# An antibody Fv against a teleost chemokine-like protein

The target is a chemokine interleukin-8-like domain-containing protein from teleost fish.

Target sequence: MEFTLKSPTFLLAAVICLQLYQAQMGESMHIMLRCACPESNKFIPDALANFTIIEKGAHCPSDEIIVTLQKNNQKVCLSPSERQGQHLLNCWQRINKDESRKAACLRRRRPHKK

Starting Fv, numbered sequentially along each chain: VH: EVQLVESGGGLVKPGGSLKLSCAASGFTFSSYFMSWVRQTPEKRLEWVATITNSGKYKYYPDSVKGRFTISRDNAKNSLYLQMSSLRSEDTAMYYCAREWSQSILYMEMDYWGQGTSVTVSS VL: EIVLTQSPALMAASPGEKVTITCSVSLSSPKMEIFWYQQKSETSPKPWIYGTSNLASGVPVRFSGSGSGTSYSLTISSMEAEDAATYYCQQSTQLPLTFGGGTKLEIK

The two are predicted to dock like this:
């Protein structure tokens, strides 16, 4: 009786293990149902009004990029693995994920001679 | 102008089948996720199905999963809902709706059709 | 699934009165946003408020949305006769998409 009922160290360890197990199980089930972008565009030619980065994690094994189009405010998914998406992710890192500086990442680059 | 026109509703007996259609116009249909939402006689709104713009991925609540199939034909600008094993609780006005987002996060229906009525009764 | 509970289910207001409709969410989620729809008799729902607090195009500025955590609201600063309708809240942060039960707002 003393081990199971009167061992607070064992009970604490069991609770911690159960919580870790439940978190892992919850995240695994979440991954099966939860990527925000089931499909994504390799390139979006439209001007962008905003973007949101959802970092990879238990919910989705890849980073996700959701952009808002200026023309109609539509939210569309941009591939994180192609040139446009990588540029946006790199800019996001460069501004230290500062929401107030996002406009710096939305400007279209001008050709060298234009 | 965006228009969504549903058809195919009617009276059907429990256990029966029915296929709903939605004709879309006034926008690039293949660029939008589409959904079916139903409104019960008690005026409750219930999400029924969502399909991605390509048609590759489909999402359902447990209440209809395995009985209902959403589909689309982007060449015909048409959305469909195949319903089978119908129950009395499926009685509702069925709306075709355009999703503002190409993401399942923050989905919202920015245009709704007029609806088509489905009655499941003995 | 996330249950949205609207309160009240039915209310009436006189012209000029402030109206507040609440939407309680059964489980808070990070990045929770609430959408609101207006539905008038014999018509389909219309987007009214998105992202908890942003007015849809054409919505009068007397409307506002607010809230965080498990409690959200739609407010009309000064009721007008055209505001009589049923209002629904919605979440889409988690599947299945769920709606509140609706609040029917009548003019006195």
């Amino acid at each position: 009786m003393e081990f199971t009922l009167k061992s607070p160290t064992f009970l604490l360890a069991a609770v911690i293990c159960l919580q870790l197990y439940q978190a892992q199980m919850g995240e695994s089930m979440h991954i099966m149902l939860r990527c925000a972008c089931p499909e994504s565009n390799k390139f979006i030619p439209d001007a962008l009004a905003n973007f949101t980065i959802i970092e990879k994690g238990a919910h989705c094994p890849s980073d996700e990029i959701i952009v808002t189009l200026q023309k109609n405010n539509q939210k569309v998914c941009l591939s994180p693995s192609e040139r446009q998406g990588q540029h946006l992710l790199n800019c996001w890192q460069r501004i230290n994920k500062d929401e107030s500086r996002k406009a710096a990442c939305l400007r279209r680059r001008r050709p060298h001679k234009k | 102008e965006v228009q969504l026109v549903e058809s195919g509703g009617g009276l059907v007996k429990p256990g029966g089948s029915l296929k709903l259609s939605c004709a879309a116009s006034g926008f690039t249909f293949s660029s939008y996720f589409m959904s079916w939402v139903r409104q019960t006689p008690e005026k409750r709104l219930e999400w029924v199905a969502t399909i991605t713009n390509s048609g590759k991925y489909k999402y359902y609540p447990d209440s209809v999963k395995g009985r209902f199939t959403i589909s689309r034909d982007n060449a015909k600008n048409s959305l469909y809902l195949q319903m089978s094993s119908l129950r009395s609780e499926d009685t509702a006005m069925y709306y075709c709706a355009r999703e503002w987002s190409q993401s399942i996060l923050y989905m919202e229906m920015d245009y709704w059709g007029q609806g088509t009525s489905v009655t499941v009764s003995s | 699934e996330i249950v949205l509970t609207q309160s009240p289910a039915l209310m009436a207001a006189s012209p000029g009165e402030k109206v507040t409709i609440t939407c309680s969410v059964s489980l808070s989620s990070p990045k929770m946003e609430i959408f609101w729809y207006q539905q008038k008799s014999e018509t389909s729902p219309k987007p009214w408020i998105y992202g908890t607090s942003n007015l849809a195009s054409g919505v009068p500025v007397r409307f506002s949305g607010s809230g965080s955590g498990t409690s959200y609201s739609l407010t009309i600063s000064s009721m007008e006769a055209e505001d009589a309708a049923t209002y629904y809240c919605q979440q889409s942060t988690q599947l299945p998409l769920t709606f509140g039960g609706g609040t029917k707002l009548e003019i006195k």

All structures and binding effects here are model predictions, and experiments might tell a different story.

## The heavy-chain loops

We begin in CDR-H3 with VH Q102N+I104P. Q102 hydrogen-bonds to target N41, pairs backbones with K75 and rests on V76. I104 lies against target C35 and A36, pairing backbones with A36. Predicted affinity falls sharply, and no reliable complex emerges. Asparagine has less reach and proline has no backbone NH, so either could undo the loop's hydrogen bonding.

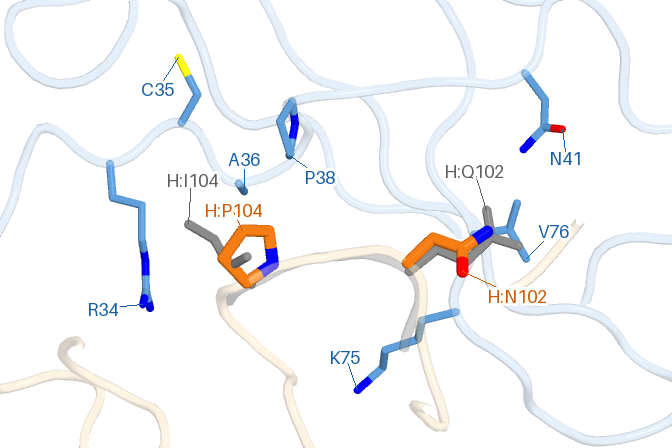
VH Q102N+I104P near target A36, N41, K75 and V76, with old side chains gray, new ones orange and target residues blue. Here and below, any dashes link polar atoms that lie close in one sampled model; the text counts only contacts that most of the models share.

Next comes VH Y32H+T52D. Y32, in CDR-H1, leans on target Q74, while T52, in CDR-H2, touches target P38 and hydrogen-bonds to E39. The calculation strongly disfavors the pair and cannot place it with confidence. An aspartate beside target E39 would invite repulsion, though the histidine may share the blame.

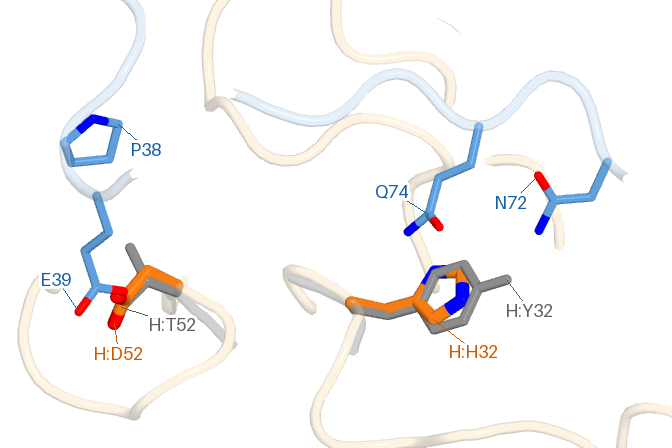
VH Y32H+T52D laid onto the earlier pose, with target P38, E39, N72 and Q74.

Now take VH Q102Y alone, replacing the glutamine that meets target N41, K75 and V76. This is expected to be a much weaker binder, again without a dependable pose. Here one change suffices. The site probably needs glutamine's length and flexible amide, which a rigid ring cannot imitate.

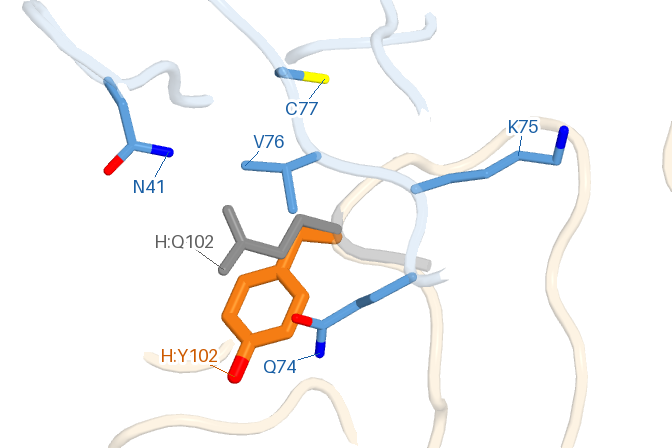
VH Q102Y with target N41, K75, V76 and C77.

## CDR-H2 and CDR-L1

In VH Y57F + VL K31M, the tyrosine covers target P38 and E39, and the lysine has no lasting target contact. Predicted affinity holds about level, so the starting design remains the incumbent. Phenylalanine keeps the same packing, suggesting that the hydroxyl is dispensable. The methionine reaches target I54, but VH S103 loses its hydrogen bond to target A36 and VH I104 leaves target C35, perhaps offsetting any gain.

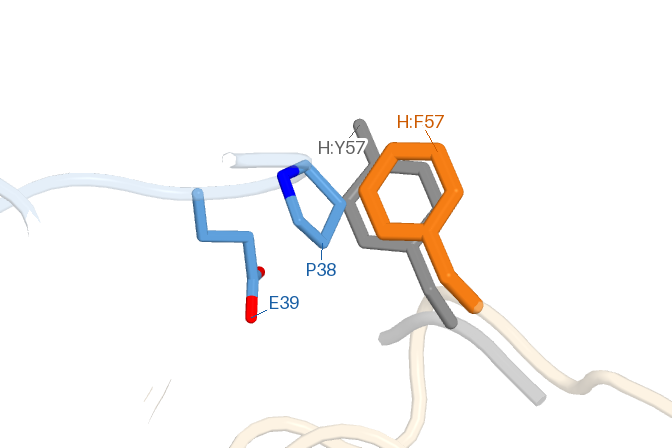
VH Y57F beside target P38 and E39.

What about VH Y57G, which removes the ring over target P38 and E39 altogether? The calculation disfavors it. Glycine only grazes target E39, and new packing by VH T52 on that residue does not compensate. The ring's broad surface seems to be what counts.

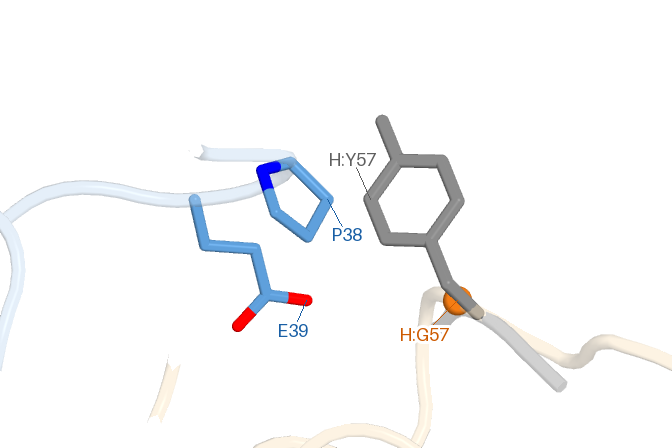
VH Y57G beside target P38 and E39.

## CDR-H3 and the light-chain edge

VH E99L changes a glutamate at the start of CDR-H3 that has no steady contact with the target. Predicted affinity rises, and this variant becomes the incumbent. Leucine makes no steady contact either, so the interface offers no direct explanation. Exchanging a charge for a hydrophobic side chain might help support the loop.

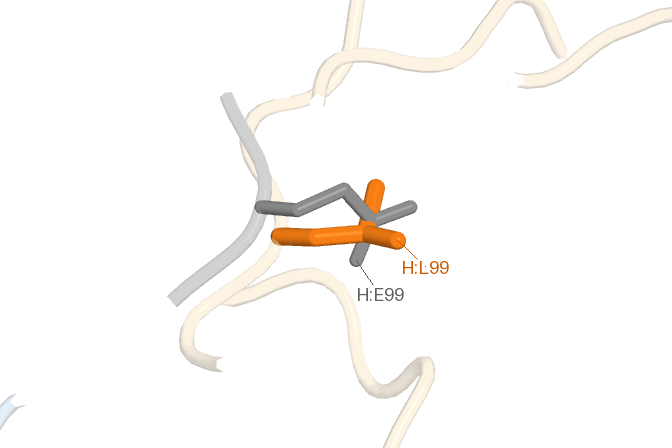
VH E99L, with no target residue close enough to draw.

With VL K31N we return to the CDR-L1 lysine that lacks a regular target partner. The calculation sees little difference, and the incumbent stays. Asparagine finds no partner either, as we might expect of a tolerant, peripheral position.

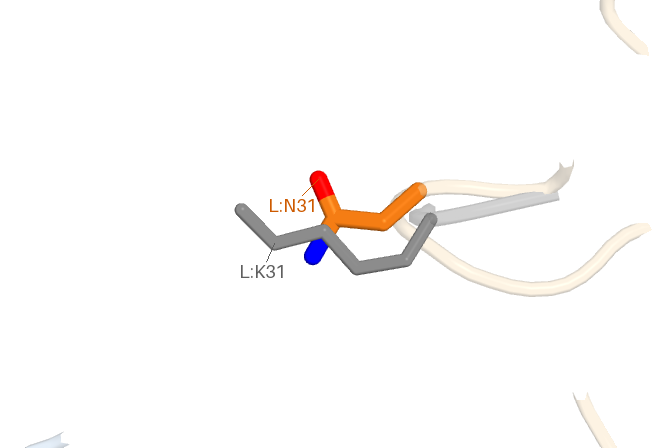
VL K31N, with the old binder laid onto the new pose and no target residue near enough to show.

Consider VH S101I+S103Y. S101 sits against target K75, and S103 hydrogen-bonds to the backbone of target A36. We get what is expected to be a far weaker binder, with no trustworthy pose. Both replacements add considerable bulk and may crowd the loop, but we cannot separate their effects.

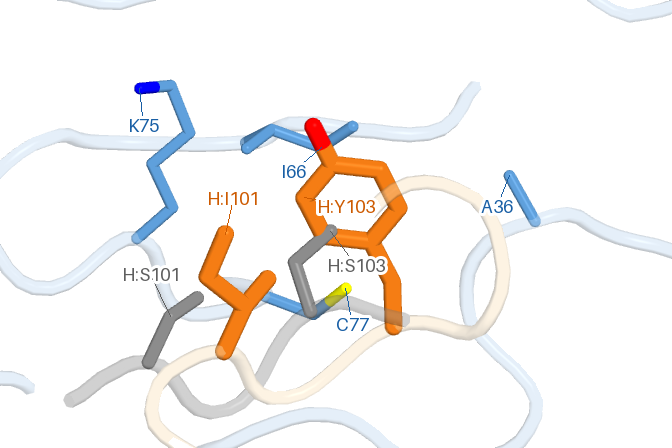
VH S101I+S103Y among target A36, I66, K75 and C77.

VL T52A+L95F alters CDR-L2 and CDR-L3, where neither original residue is in sustained contact with the target. The calculation favors it, and both changes enter the incumbent. The new residues form no sustained contacts either, leaving the gain unexplained and the credit unassigned.

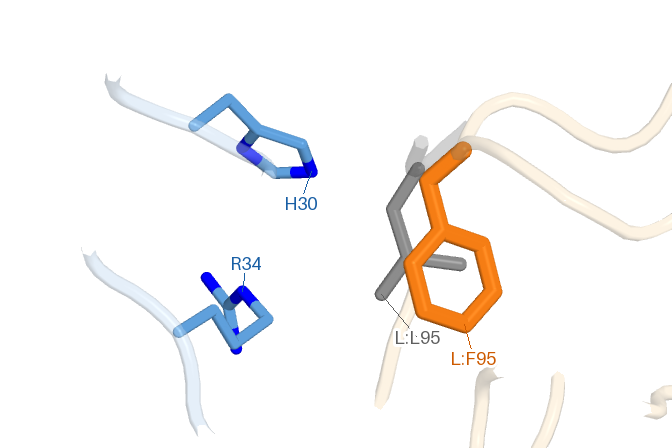
VL L95F with target H30 and R34.

## Around target A36 to E39

Now we have VH S54E+I104P. S54 hydrogen-bonds to target E39 through both side chain and backbone. I104 packs against target R34, A36 and P38 and pairs backbones with A36. Predicted affinity drops steeply. The glutamate keeps the backbone bond but brings a like charge close to target E39, while the proline loses the A36 pairing and retains only P38. VH K56 gains contact with target E39, but VH F33, S101 and S103 all lose packing. Either change could plausibly do the damage.

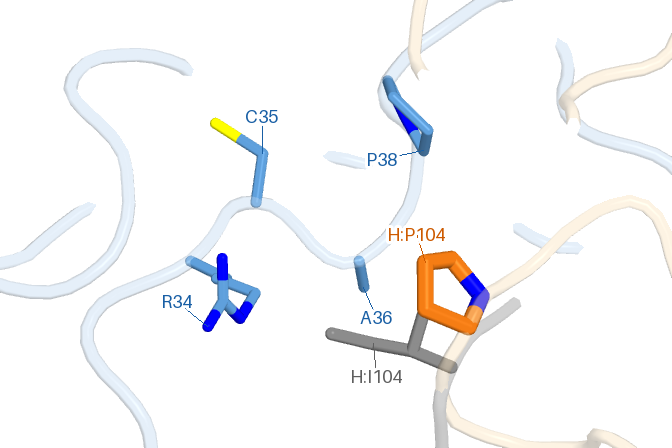
VH I104P against target R34, C35, A36 and P38.

In VH F33Y + VL Q94M, the phenylalanine rests on target P38, and the glutamine has no consistent target contact. This variant is expected to be a weaker binder. Tyrosine merely brushes target P38 and E39, and methionine finds no steady partner. VH Q102 also loses a hydrogen bond it had been making to the backbone of target C77, and VH S103 slips off target I66. The added hydroxyl is a suspect, although this pair cannot establish that.

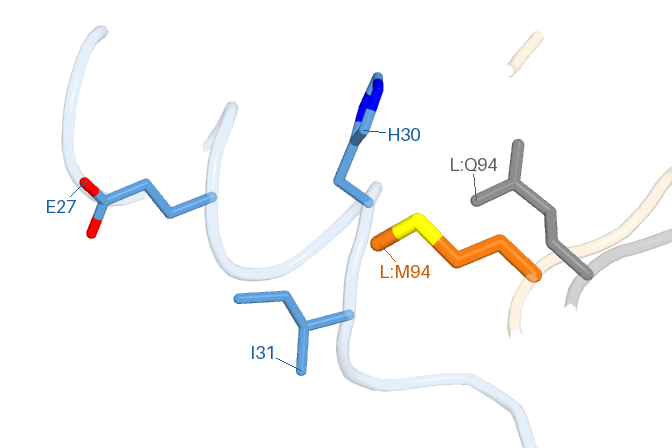
VL Q94M with target E27, H30 and I31.

## The target strand from N73 to C77

VH W100K replaces a tryptophan that packs on target N73 and Q74 and hydrogen-bonds to the N73 backbone. Up goes the predicted affinity, giving us a new incumbent. Lysine keeps the N73 packing, gives up the other interactions and pairs its backbone with target K75. No salt bridge appears. A slimmer side chain may simply let the loop lie better along the target strand.

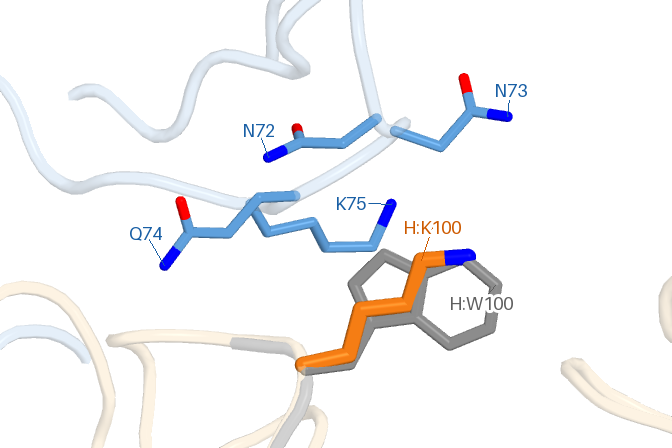
VH W100K alongside target N72, N73, Q74 and K75.

## The P38 patch and CDR-H3

We turn to VH T52F+L105M. T52 touches target P38 and hydrogen-bonds to E39, and L105 rests on target A36. The pair is heavily disfavored by the calculation. Methionine preserves the A36 contact. Phenylalanine packs on target P38 and E39 but cannot make threonine's hydrogen bond, while VH F33 loses target P38 and VH Q102 loses its bond to target C77. Crowding by the new ring is a likely cause, though it is not tested alone.

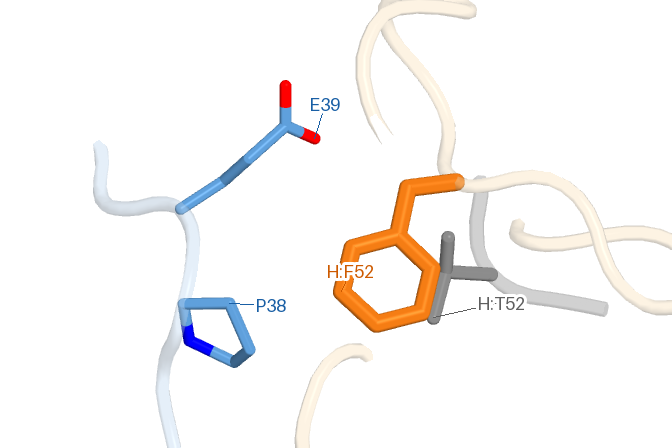
VH T52F beside target P38 and E39.

VH T52D+Y106R changes that same threonine at target P38 and E39, along with a tyrosine lying against target I66 and K75. Predicted affinity falls a long way, and the pose becomes uncertain. Each change could create repulsion, aspartate with target E39 and arginine with target K75. Both variants containing VH T52D fare badly, but each carries another change.

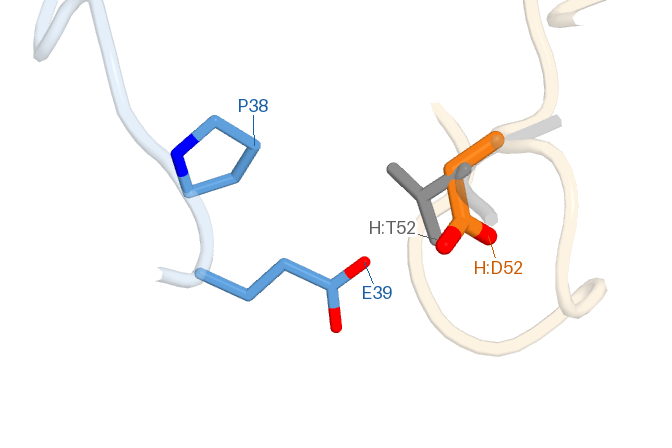
VH T52D near target P38 and E39.

Here is VH F33Y by itself, adding a hydroxyl to the ring on target P38. The calculation disfavors it. Tyrosine scarcely reaches that proline, and the binder loses the hydrogen bonds from VH Y32 to target N72 and from VH Q102 to target C77, plus VH S103's packing on target I66. So this change is harmful even without VL Q94M, probably because the hydroxyl disturbs a close, nonpolar fit.

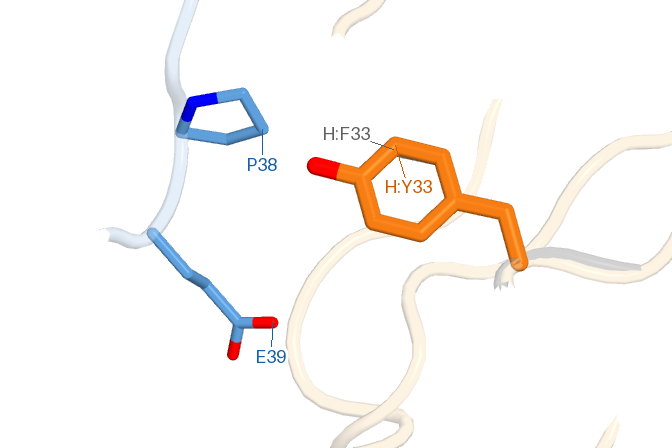
VH F33Y near target P38 and E39, with the old binder laid onto the new pose.

Then comes VH S103N + VL F95L, the latter restoring the original leucine. S103 hydrogen-bonds to the target A36 backbone and touches I66, while F95 only skims target R34. This is expected to be a stronger binder, and it becomes the incumbent. Asparagine gives up the hydrogen bond but packs on target A36 and I66. Leucine settles against target R34, and VH Q102 adds packing on target C77. A closer fit may explain the gain, with neither change separately credited.

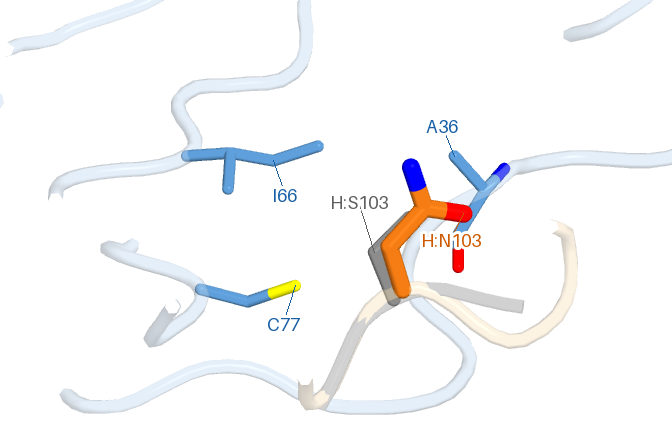
VH S103N among target A36, I66 and C77.

## The whole interface

That incumbent is the best design overall, carrying VH E99L+W100K+S103N and VL T52A. Its modelled interface is confident, and its predicted affinity is far above that of the starting design.

Final Fv: VH: EVQLVESGGGLVKPGGSLKLSCAASGFTFSSYFMSWVRQTPEKRLEWVATITNSGKYKYYPDSVKGRFTISRDNAKNSLYLQMSSLRSEDTAMYYCARLKSQNILYMEMDYWGQGTSVTVSS VL: EIVLTQSPALMAASPGEKVTITCSVSLSSPKMEIFWYQQKSETSPKPWIYGASNLASGVPVRFSGSGSGTSYSLTISSMEAEDAATYYCQQSTQLPLTFGGGTKLEIK

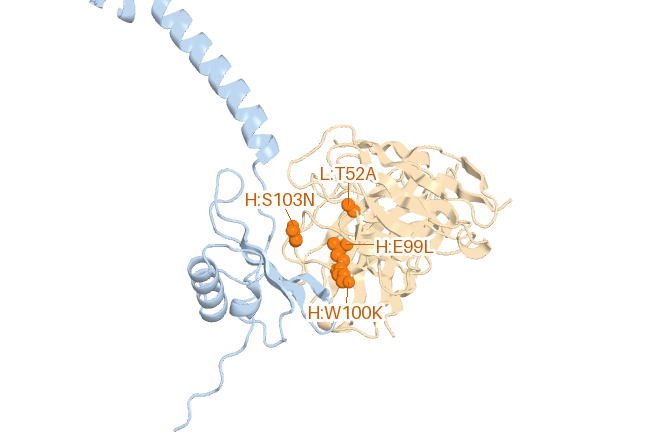
The final complex, with the target pale blue, the binder pale orange and side chains that differ from the start as orange spheres.

So what does this target want? The predictions favor a CDR-H3 that pairs backbones with two target segments, at K75 through VH K100 and Q102, and at A36 through VH I104. They favor glutamine at VH 102, reaching target N41 and C77, lysine over tryptophan at VH 100, and leucine over glutamate at VH 99. The best design keeps modest side chains at VH 101 and 103, tyrosine at VH 106 against target K75, and leucines at VH 105 and VL 95 against target R34.

Around target P38 and E39, they favor phenylalanine at VH 33, an aromatic ring at VH 57, and small hydrogen-bonding side chains at VH 52 and 54.

The clearest things to avoid, on these calculations, are tyrosine at VH 33 or 102 and glycine at VH 57. Paired changes also caution against acids facing target E39, proline at VH 104, arginine at VH 106, and bulky groups at VH 52, 101 or 103.